The target is an SRPBCC family protein from bacteria.

Target sequence: MVTWHEEKRLDVPIEEAWHIFDRDRLQRLIPGVVQHEVIERKPGVVGSTYRQTYMQGNRLETYIVTDLAYTNQPDFKQNTIGFTLAKIFKLEMTFTLKRLDEKSCQLIYTGKNEGANFVGRSLLSLGGERETEKIVQELLRRVEEEASQLRT

Starting binder sequence: SLKEEIEEMIDIYENAIDIAESRVKESEENGDSEERTDALRRQLRAFQATYNELERLLEEVEQ

The two are predicted to dock like this:
Amino acid sequence: MVTWHEEKRLDVPIEEAWHIFDRDRLQRLIPGVVQHEVIERKPGVVGSTYRQTYMQGNRLETYIVTDLAYTNQPDFKQNTIGFTLAKIFKLEMTFTLKRLDEKSCQLIYTGKNEGANFVGRSLLSLGGERETEKIVQELLRRVEEEASQLRT
Amino acid sequence: SLKEEIEEMIDIYENAIDIAESRVKESEENGDSEERTDALRRQLRAFQATYNELERLLEEVEQ
Repeated sequence: MVTWHEEKRLDVPIEEAWHIFDRDRLQRLIPGVVQHEVIERKPGVVGSTYRQTYMQGNRLETYIVTDLAYTNQPDFKQNTIGFTLAKIFKLEMTFTLKRLDEKSCQLIYTGKNEGANFVGRSLLSLGGERETEKIVQELLRRVEEEASQLRT
Repeated sequence: SLKEEIEEMIDIYENAIDIAESRVKESEENGDSEERTDALRRQLRAFQATYNELERLLEEVEQ
């Protein structure tokens, strides 16, 4: 199992920053996602489902993303999603914003990737940490790009 | 069914081979230690061997 915990200050108001993590727009943050389709929206968010398509090389993989947890308060916002990629990796990802002041917030980005089977555990044990770090850092870079656009 | 289980395992190993191939290529391009690159190559070969056995087993089940 590989886990991560990253924190980053965003110099935008928390309400504007939260739209960066809008569930309909997550494909902007994750390289390789080429399609995102709502299957079901639930009034309380939790249990809402989305179909995403991921391109790896020349292969397309389709999977279901589920909202596992959701909180939206003026000074604290959090969303957890879960999915299984290629029947190999089981992922959970949590985006948390905490208000710092009227013009800034703190992002806390956490998650885990565990093997869905023996193959997945084998792939995580050899090379999984390097690959995870690249994906996590690229997501943080894209978040900063979105935040930068909001400041202008 | 046995056939469906074999087909699902084939799909899993096809995905695993794609990932393992990409990792070997990246390791070679990054100039990783030979020990690390060889470990990745061994993992790829193990997945390929299992994939080949699954394909053979599927052929037997379909006959």

Every complex described here is modeled, and every binding outcome is a prediction drawn from those models rather than a measurement.

## Trial 1: E8A/I12M/E26R

Problem: With the starting binder as the reference, what does E8A/I12M/E26R do in its first helix?

Solution: The variant is predicted to bind worse. I12 lies against target K87, I88 and V119, whereas M12 keeps only V119. R26 gives up the salt bridge to target K134 and brings a positive charge near it. It pairs with target E131 instead, while binder R23 loses that partner. E8 had little contact to lose, so the other substitutions are the likelier causes.

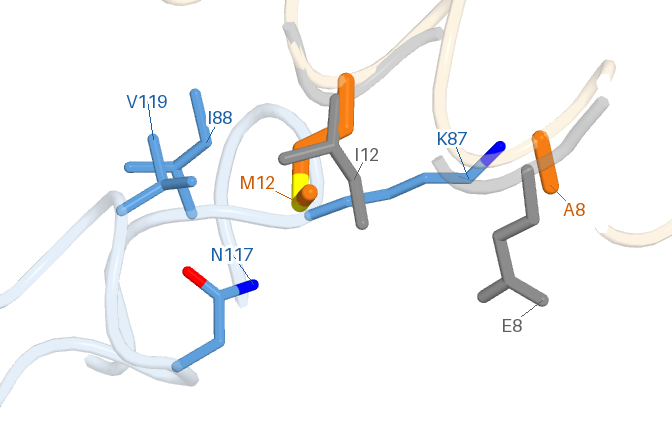
I12M and E8A near target K87, I88 and V119, with old side chains gray, new ones orange and target residues blue. Each close-up shows one of several predicted models, with close polar atoms joined by dashes; a bond that most other predictions lack is treated as absent in the text.

## Trial 2: A16S/I19L/R23K

Problem: How do the conservative first-helix substitutions A16S/I19L/R23K fare?

Solution: They underperform badly in silico, and the model cannot place the binder reliably. In the reference, I19 rests against target F89 and L123, while R23 hydrogen-bonds to the backbone of target L123 and L126 and pairs with E131. Altered shapes here, or a polar serine beside hydrophobic residues, could be responsible.

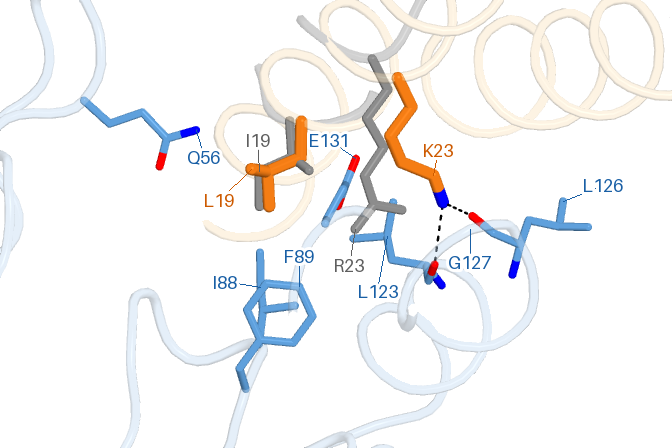
R23K and I19L with target F89, L123, L126 and E131.

## Trial 3: E8V/R36Q/F47V

Problem: What follows from E8V/R36Q/F47V, which alters both helices?

Solution: This design ranks far lower. Q36 removes a positive charge near target R130, which seems harmless, but V47 is too short to reach target V119 and L123 as F47 does. Binder Q43 also loses its hydrogen bond to the side chain of target S122. The missing ring is a plausible cause, though it is not tested alone.

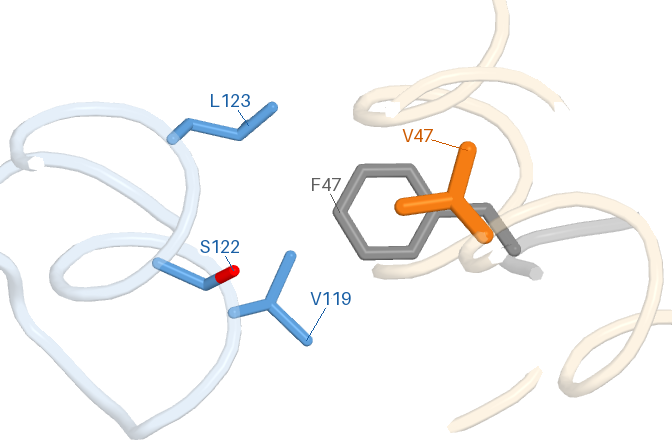
F47V beside target V119, S122 and L123.

## Trial 4: A16I/Q43I/F47L

Problem: Does the aliphatic set A16I/Q43I/F47L help or hurt?

Solution: By the model, it is much less likely to bind. I16 gains contact with target I88, but I43 cannot make glutamine's hydrogen bonds to target S122, and L47 keeps V119 while losing L123. Binder I12 and Y13 both leave target V119, and D11 loses its salt bridge to target K87, suggesting that the helices sit differently.

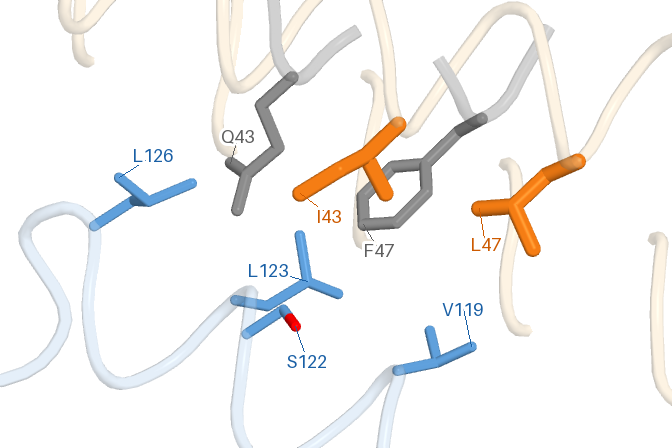
Q43I and F47L facing target V119, S122, L123 and L126.

## Trial 5: E14R/D18P/Q43K

Problem: Where does E14R/D18P/Q43K rank against the reference?

Solution: It ranks much lower. P18 forfeits the salt bridge to target R59, and proline tends to disrupt a helix. R14 adds a positive charge that grazes the same arginine. K43 still bonds to the side chain of target S122, but no longer to its backbone. Any of these could contribute.

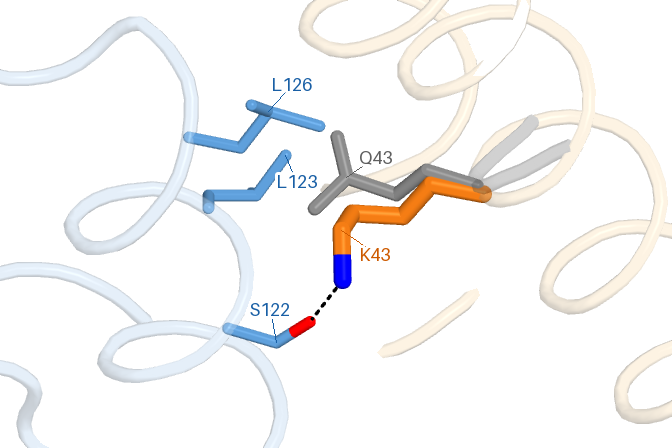
Q43K next to target S122, L123 and L126.

## Trial 6: D18H

Problem: What does D18H do by itself in the first helix?

Solution: Predicted binding is essentially unchanged. H18 still leans against target R59, although the salt bridge made by D18 is gone. That charge pair therefore appears dispensable when another side chain maintains the contact.

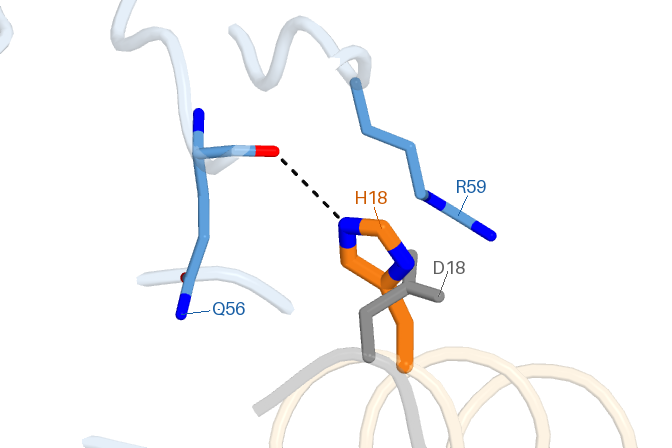
D18H with target Q56 and R59.

## Trial 7: I12Y/Y13K/I19V

Problem: How does the first helix respond to I12Y/Y13K/I19V?

Solution: The predicted effect is strongly negative, and no dependable binding arrangement emerges. In the reference, I12 and Y13 meet target V119, and I19 meets target F89 and L123. Enlarging one side chain, charging another and shortening the third probably spoils this hydrophobic fit, though their separate effects are unknown.

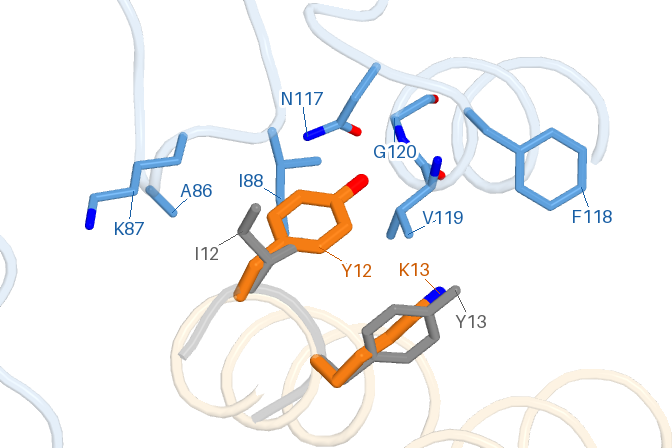
I12Y and Y13K, overlaid on the reference pose, near target K87, I88 and V119.

## Trial 8: A39I

Problem: What is the effect of a larger side chain in the second helix, A39I?

Solution: The variant underperforms in silico. Both residues touch target L126, so the extra bulk finds no new partner, while binder Q43 loses its hydrogen bond to the target S122 side chain. Isoleucine may disturb the close approach that alanine permits.

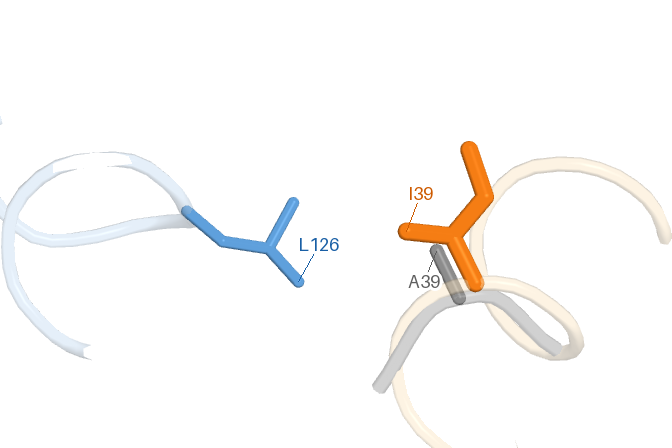
A39I against target L126.

## Trial 9: E8D

Problem: Does shortening an acidic side chain in the first helix, E8D, matter?

Solution: The design ranks about level with the reference. D8 forms a salt bridge with target K87, which E8 only brushes. Binder D11 already pairs with that lysine, which may be why another acid adds little.

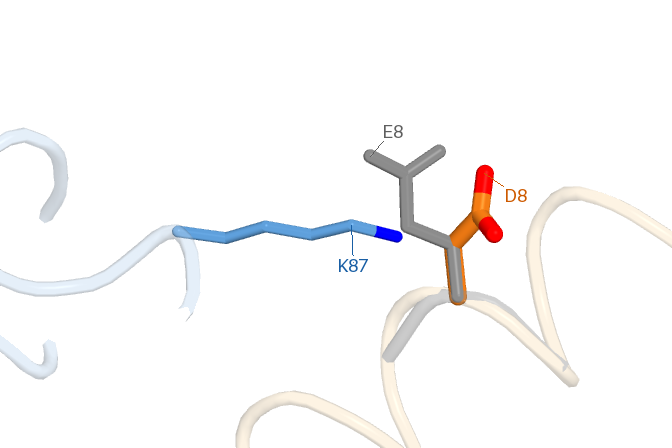
E8D beside target K87.

## Trial 10: Q43N

Problem: What happens when Q43N shortens an amide in the second helix?

Solution: The binder is predicted to bind far worse. N43 retains the hydrogen bond to the target S122 side chain but loses the one to its backbone. Elsewhere, binder A39 leaves target L126, and binder R23 loses target G127 and E131. Glutamine's reach and geometry seem to matter beyond simply having an amide.

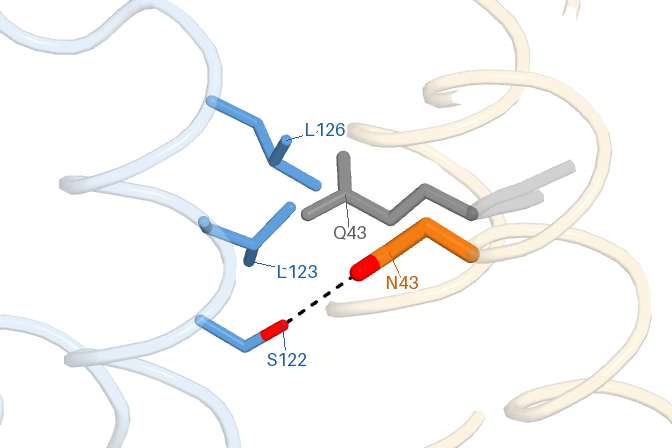
Q43N with target S122, L123 and L126.

## Trial 11: E14D/A16G/D18H

Problem: How does E14D/A16G/D18H, all in the first helix, compare?

Solution: It outperforms the reference in silico and takes its place, so all three substitutions carry forward. D14 makes a salt bridge to target R59 that E14 did not, while H18 stays against R59 and hydrogen-bonds to the backbone of target Q56. G16, like alanine, makes only slight contact. Binder E8 now pairs with target K87, although binder R23 loses target E131. D18H alone was neutral, so the gain probably involves the other substitutions, but neither is isolated.

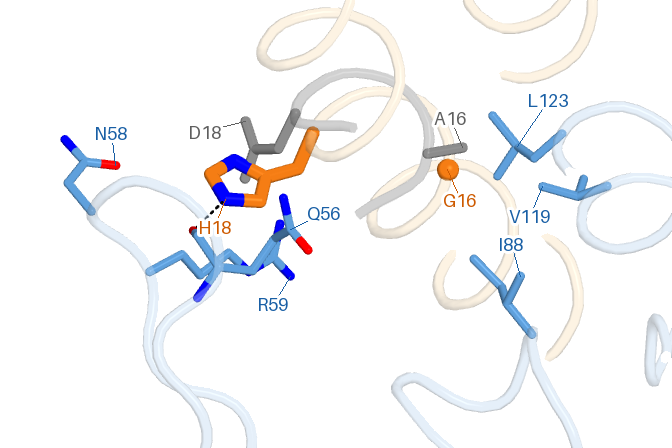
D18H and A16G with target Q56, R59, I88, V119 and L123.

## Trial 12: Y13T/R36H/F47I

Problem: What does Y13T/R36H/F47I do across the two helices of this reference?

Solution: It is much less likely to bind, by the model. T13 only skims target V119, which Y13 covers. I47 keeps target L123 but loses V119 and S122, and binder Q43 loses its bond to the S122 side chain. H36 scarcely meets target R130. Removing both aromatic rings from around V119 is the likeliest explanation.

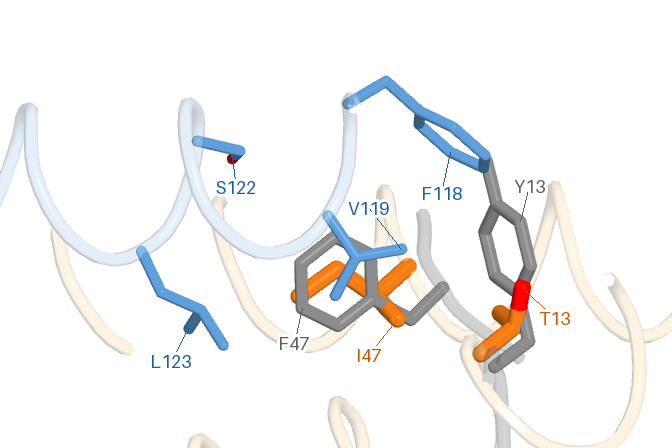
F47I and Y13T near target F118, V119, S122 and L123.

## Trial 13: I12Y

Problem: How does I12Y fare on its own?

Solution: It ranks far lower, and the complex can no longer be modeled with confidence. In the reference, I12 nestles among target K87, N117 and V119, a space that may not accommodate tyrosine's long, rigid ring. This substitution could by itself account for the result of trial 7.

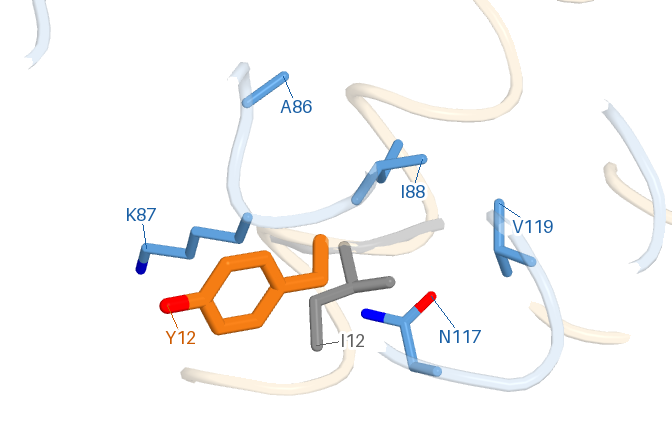
I12Y, overlaid on the reference pose, among target K87, I88, N117 and V119.

## Trial 14: E8I/R36Y/F47W

Problem: What comes of E8I/R36Y/F47W, which puts new rings on the second helix?

Solution: The predicted effect is large and negative, with the binder's placement left uncertain. I8 cannot keep the salt bridge to target K87, and tryptophan may be too big for the place F47 occupies against target V119, S122 and L123. Y36 removes a charge near target R130, but its own effect cannot be separated here.

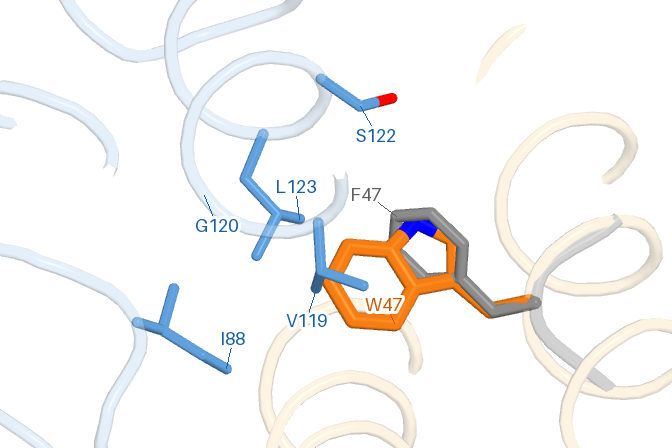
F47W, overlaid on the reference pose, beside target V119, S122 and L123.

## Trial 15: E8V/A20T/F47Y

Problem: How does E8V/A20T/F47Y, spanning both helices, perform?

Solution: It underperforms by a wide margin in silico, again without a trustworthy pose. V8 removes an acid that pairs with target K87, T20 adds bulk beside target L123, and Y47 brings a hydroxyl to a largely hydrophobic patch. Crowding or an unsatisfied polar group is plausible, but there are no reliable contacts to check.

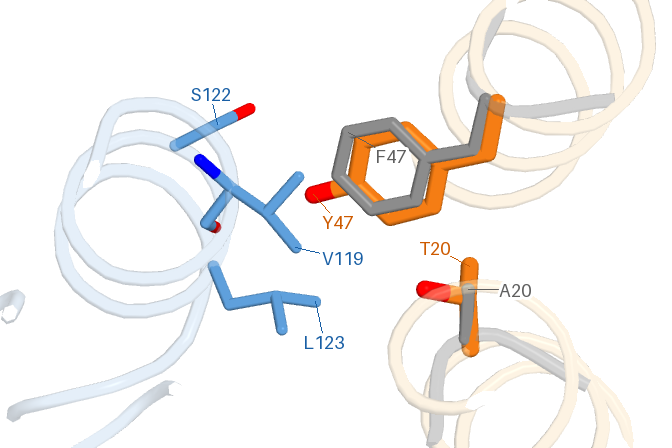
F47Y and A20T, overlaid on the reference pose, near target V119, S122 and L123.

## Trial 16: R23K/D32E/R36A

Problem: What results from R23K/D32E/R36A, spread over both helices and the loop between them?

Solution: The prediction hardly moves. K23 trades a hydrogen bond to the backbone of target L123 for a salt bridge to E131. E32 keeps the pairing with target R130, and A36 removes the positive charge nearby. These changes may offset losses elsewhere, including the bond from binder Q43 to the target S122 backbone.

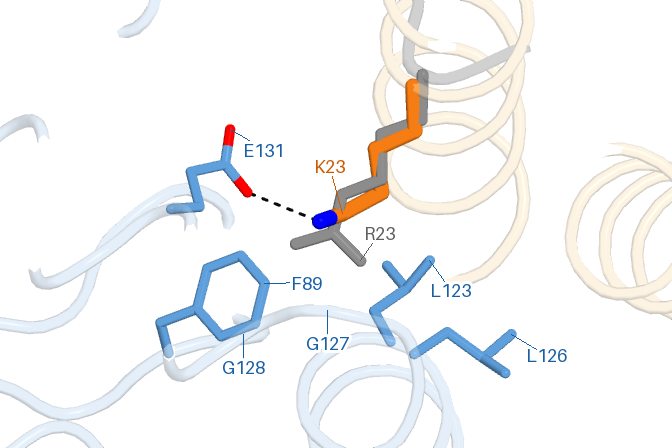
R23K with target L123, L126, G127 and E131.

## Trial 17: Q43D

Problem: What does an acid in the second helix, Q43D, do?

Solution: The variant is predicted to bind much worse. D43 bonds to the side chain of target S122, but loses its backbone and the contact with L123. Binder A39 and L40 both lose target L126. As with asparagine, short reach is a likely cause, and a charge beside leucines may add to the cost.

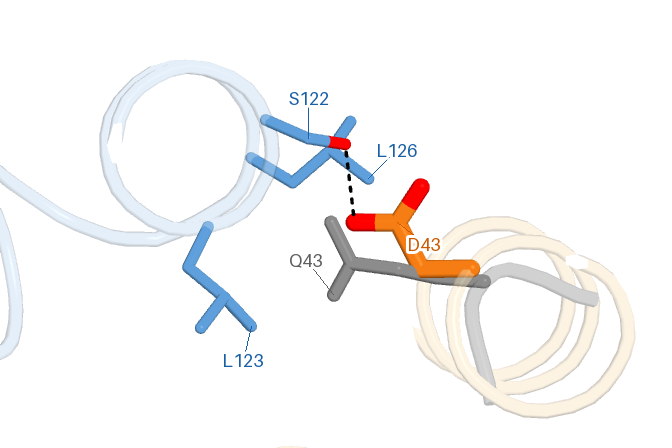
Q43D facing target S122, L123 and L126.

## Trial 18: E26K

Problem: Does reversing a charge in the first helix, E26K, change the outcome?

Solution: The ranking stays about the same. E26 pairs with target K134 but also sits near the negatively charged E131, whereas K26 makes no lasting contact. Losing an attraction together with a repulsion may roughly cancel out.

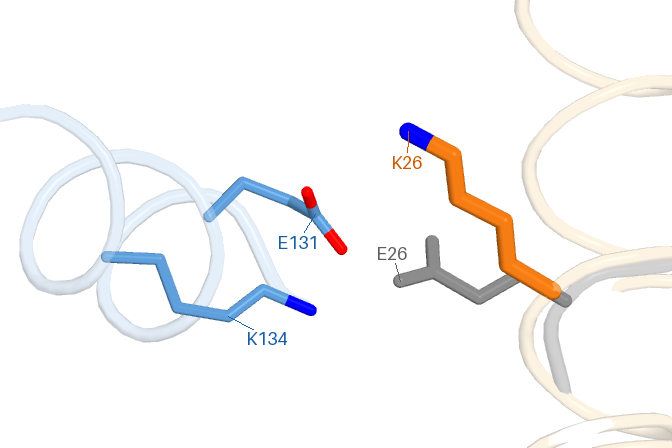
E26K near target E131 and K134.

## Trial 19: R36Y

Problem: How does R36Y fare alone in the second helix?

Solution: It is more likely to bind, by the model, and becomes the reference. R36 holds a positive charge near target R130, whereas Y36 lies against target L126 and G127. Alanine also removed that charge, with no net gain in trial 16, so the ring's new contacts probably matter, although other substitutions blur that comparison. The loss in trial 14 now seems to stem from E8I, F47W or both.

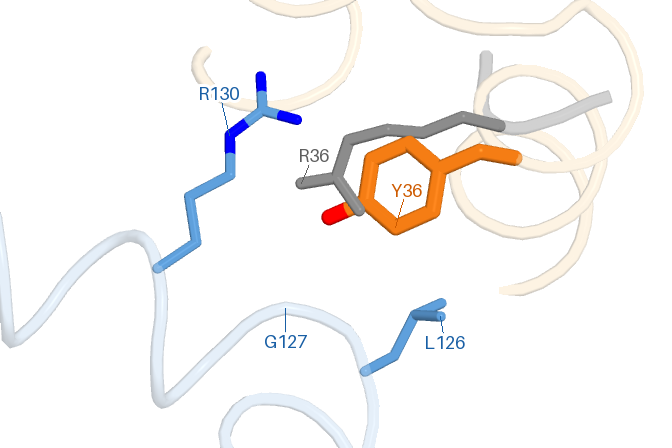
R36Y with target L126, G127 and R130.

## What the target wants

The best design overall carries E14D/A16G/D18H/R36Y. It ranks far higher than the starting binder, and its interface is modeled with confidence.

Final binder sequence: SLKEEIEEMIDIYDNGIHIAESRVKESEENGDSEEYTDALRRQLRAFQATYNELERLLEEVEQ

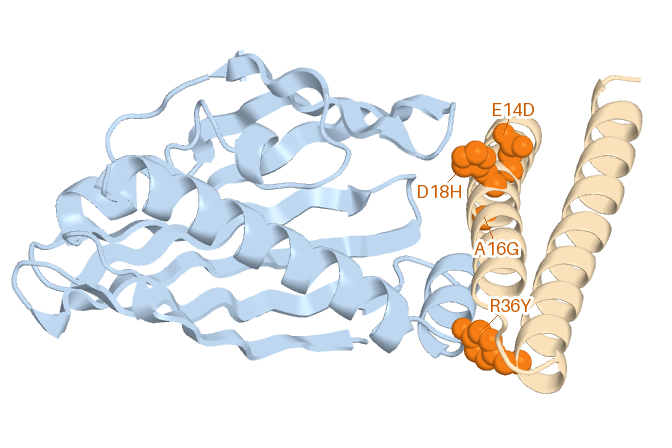
The final complex, with the target pale blue, the binder pale orange and the side chains that differ from the start as orange spheres.

The predictions favor a closely fitted hydrophobic center, with binder I12, Y13, I19 and F47 covering target F89, V119 and L123. Around target L126, they favor a small residue at binder position 39, the retained L40 and a tyrosine at 36. Binder Q43 appears to have the length and chemistry to bond with both the side chain and backbone of target S122.

At the edges, the favored design pairs binder E8 and D11 with target K87, D14 with target R59, and D32 with target R130. Binder N15 and R23 add hydrogen bonds to the target backbone. Positions 8, 18 and 26 each tolerate a single polar substitution, and gaining or losing a salt bridge there makes little predicted difference.

The predictions argue against tyrosine at binder position 12, isoleucine at 39 and shorter side chains at 43. They also favor keeping F47, since every design replacing it ranks far lower, although each of those carries other substitutions too.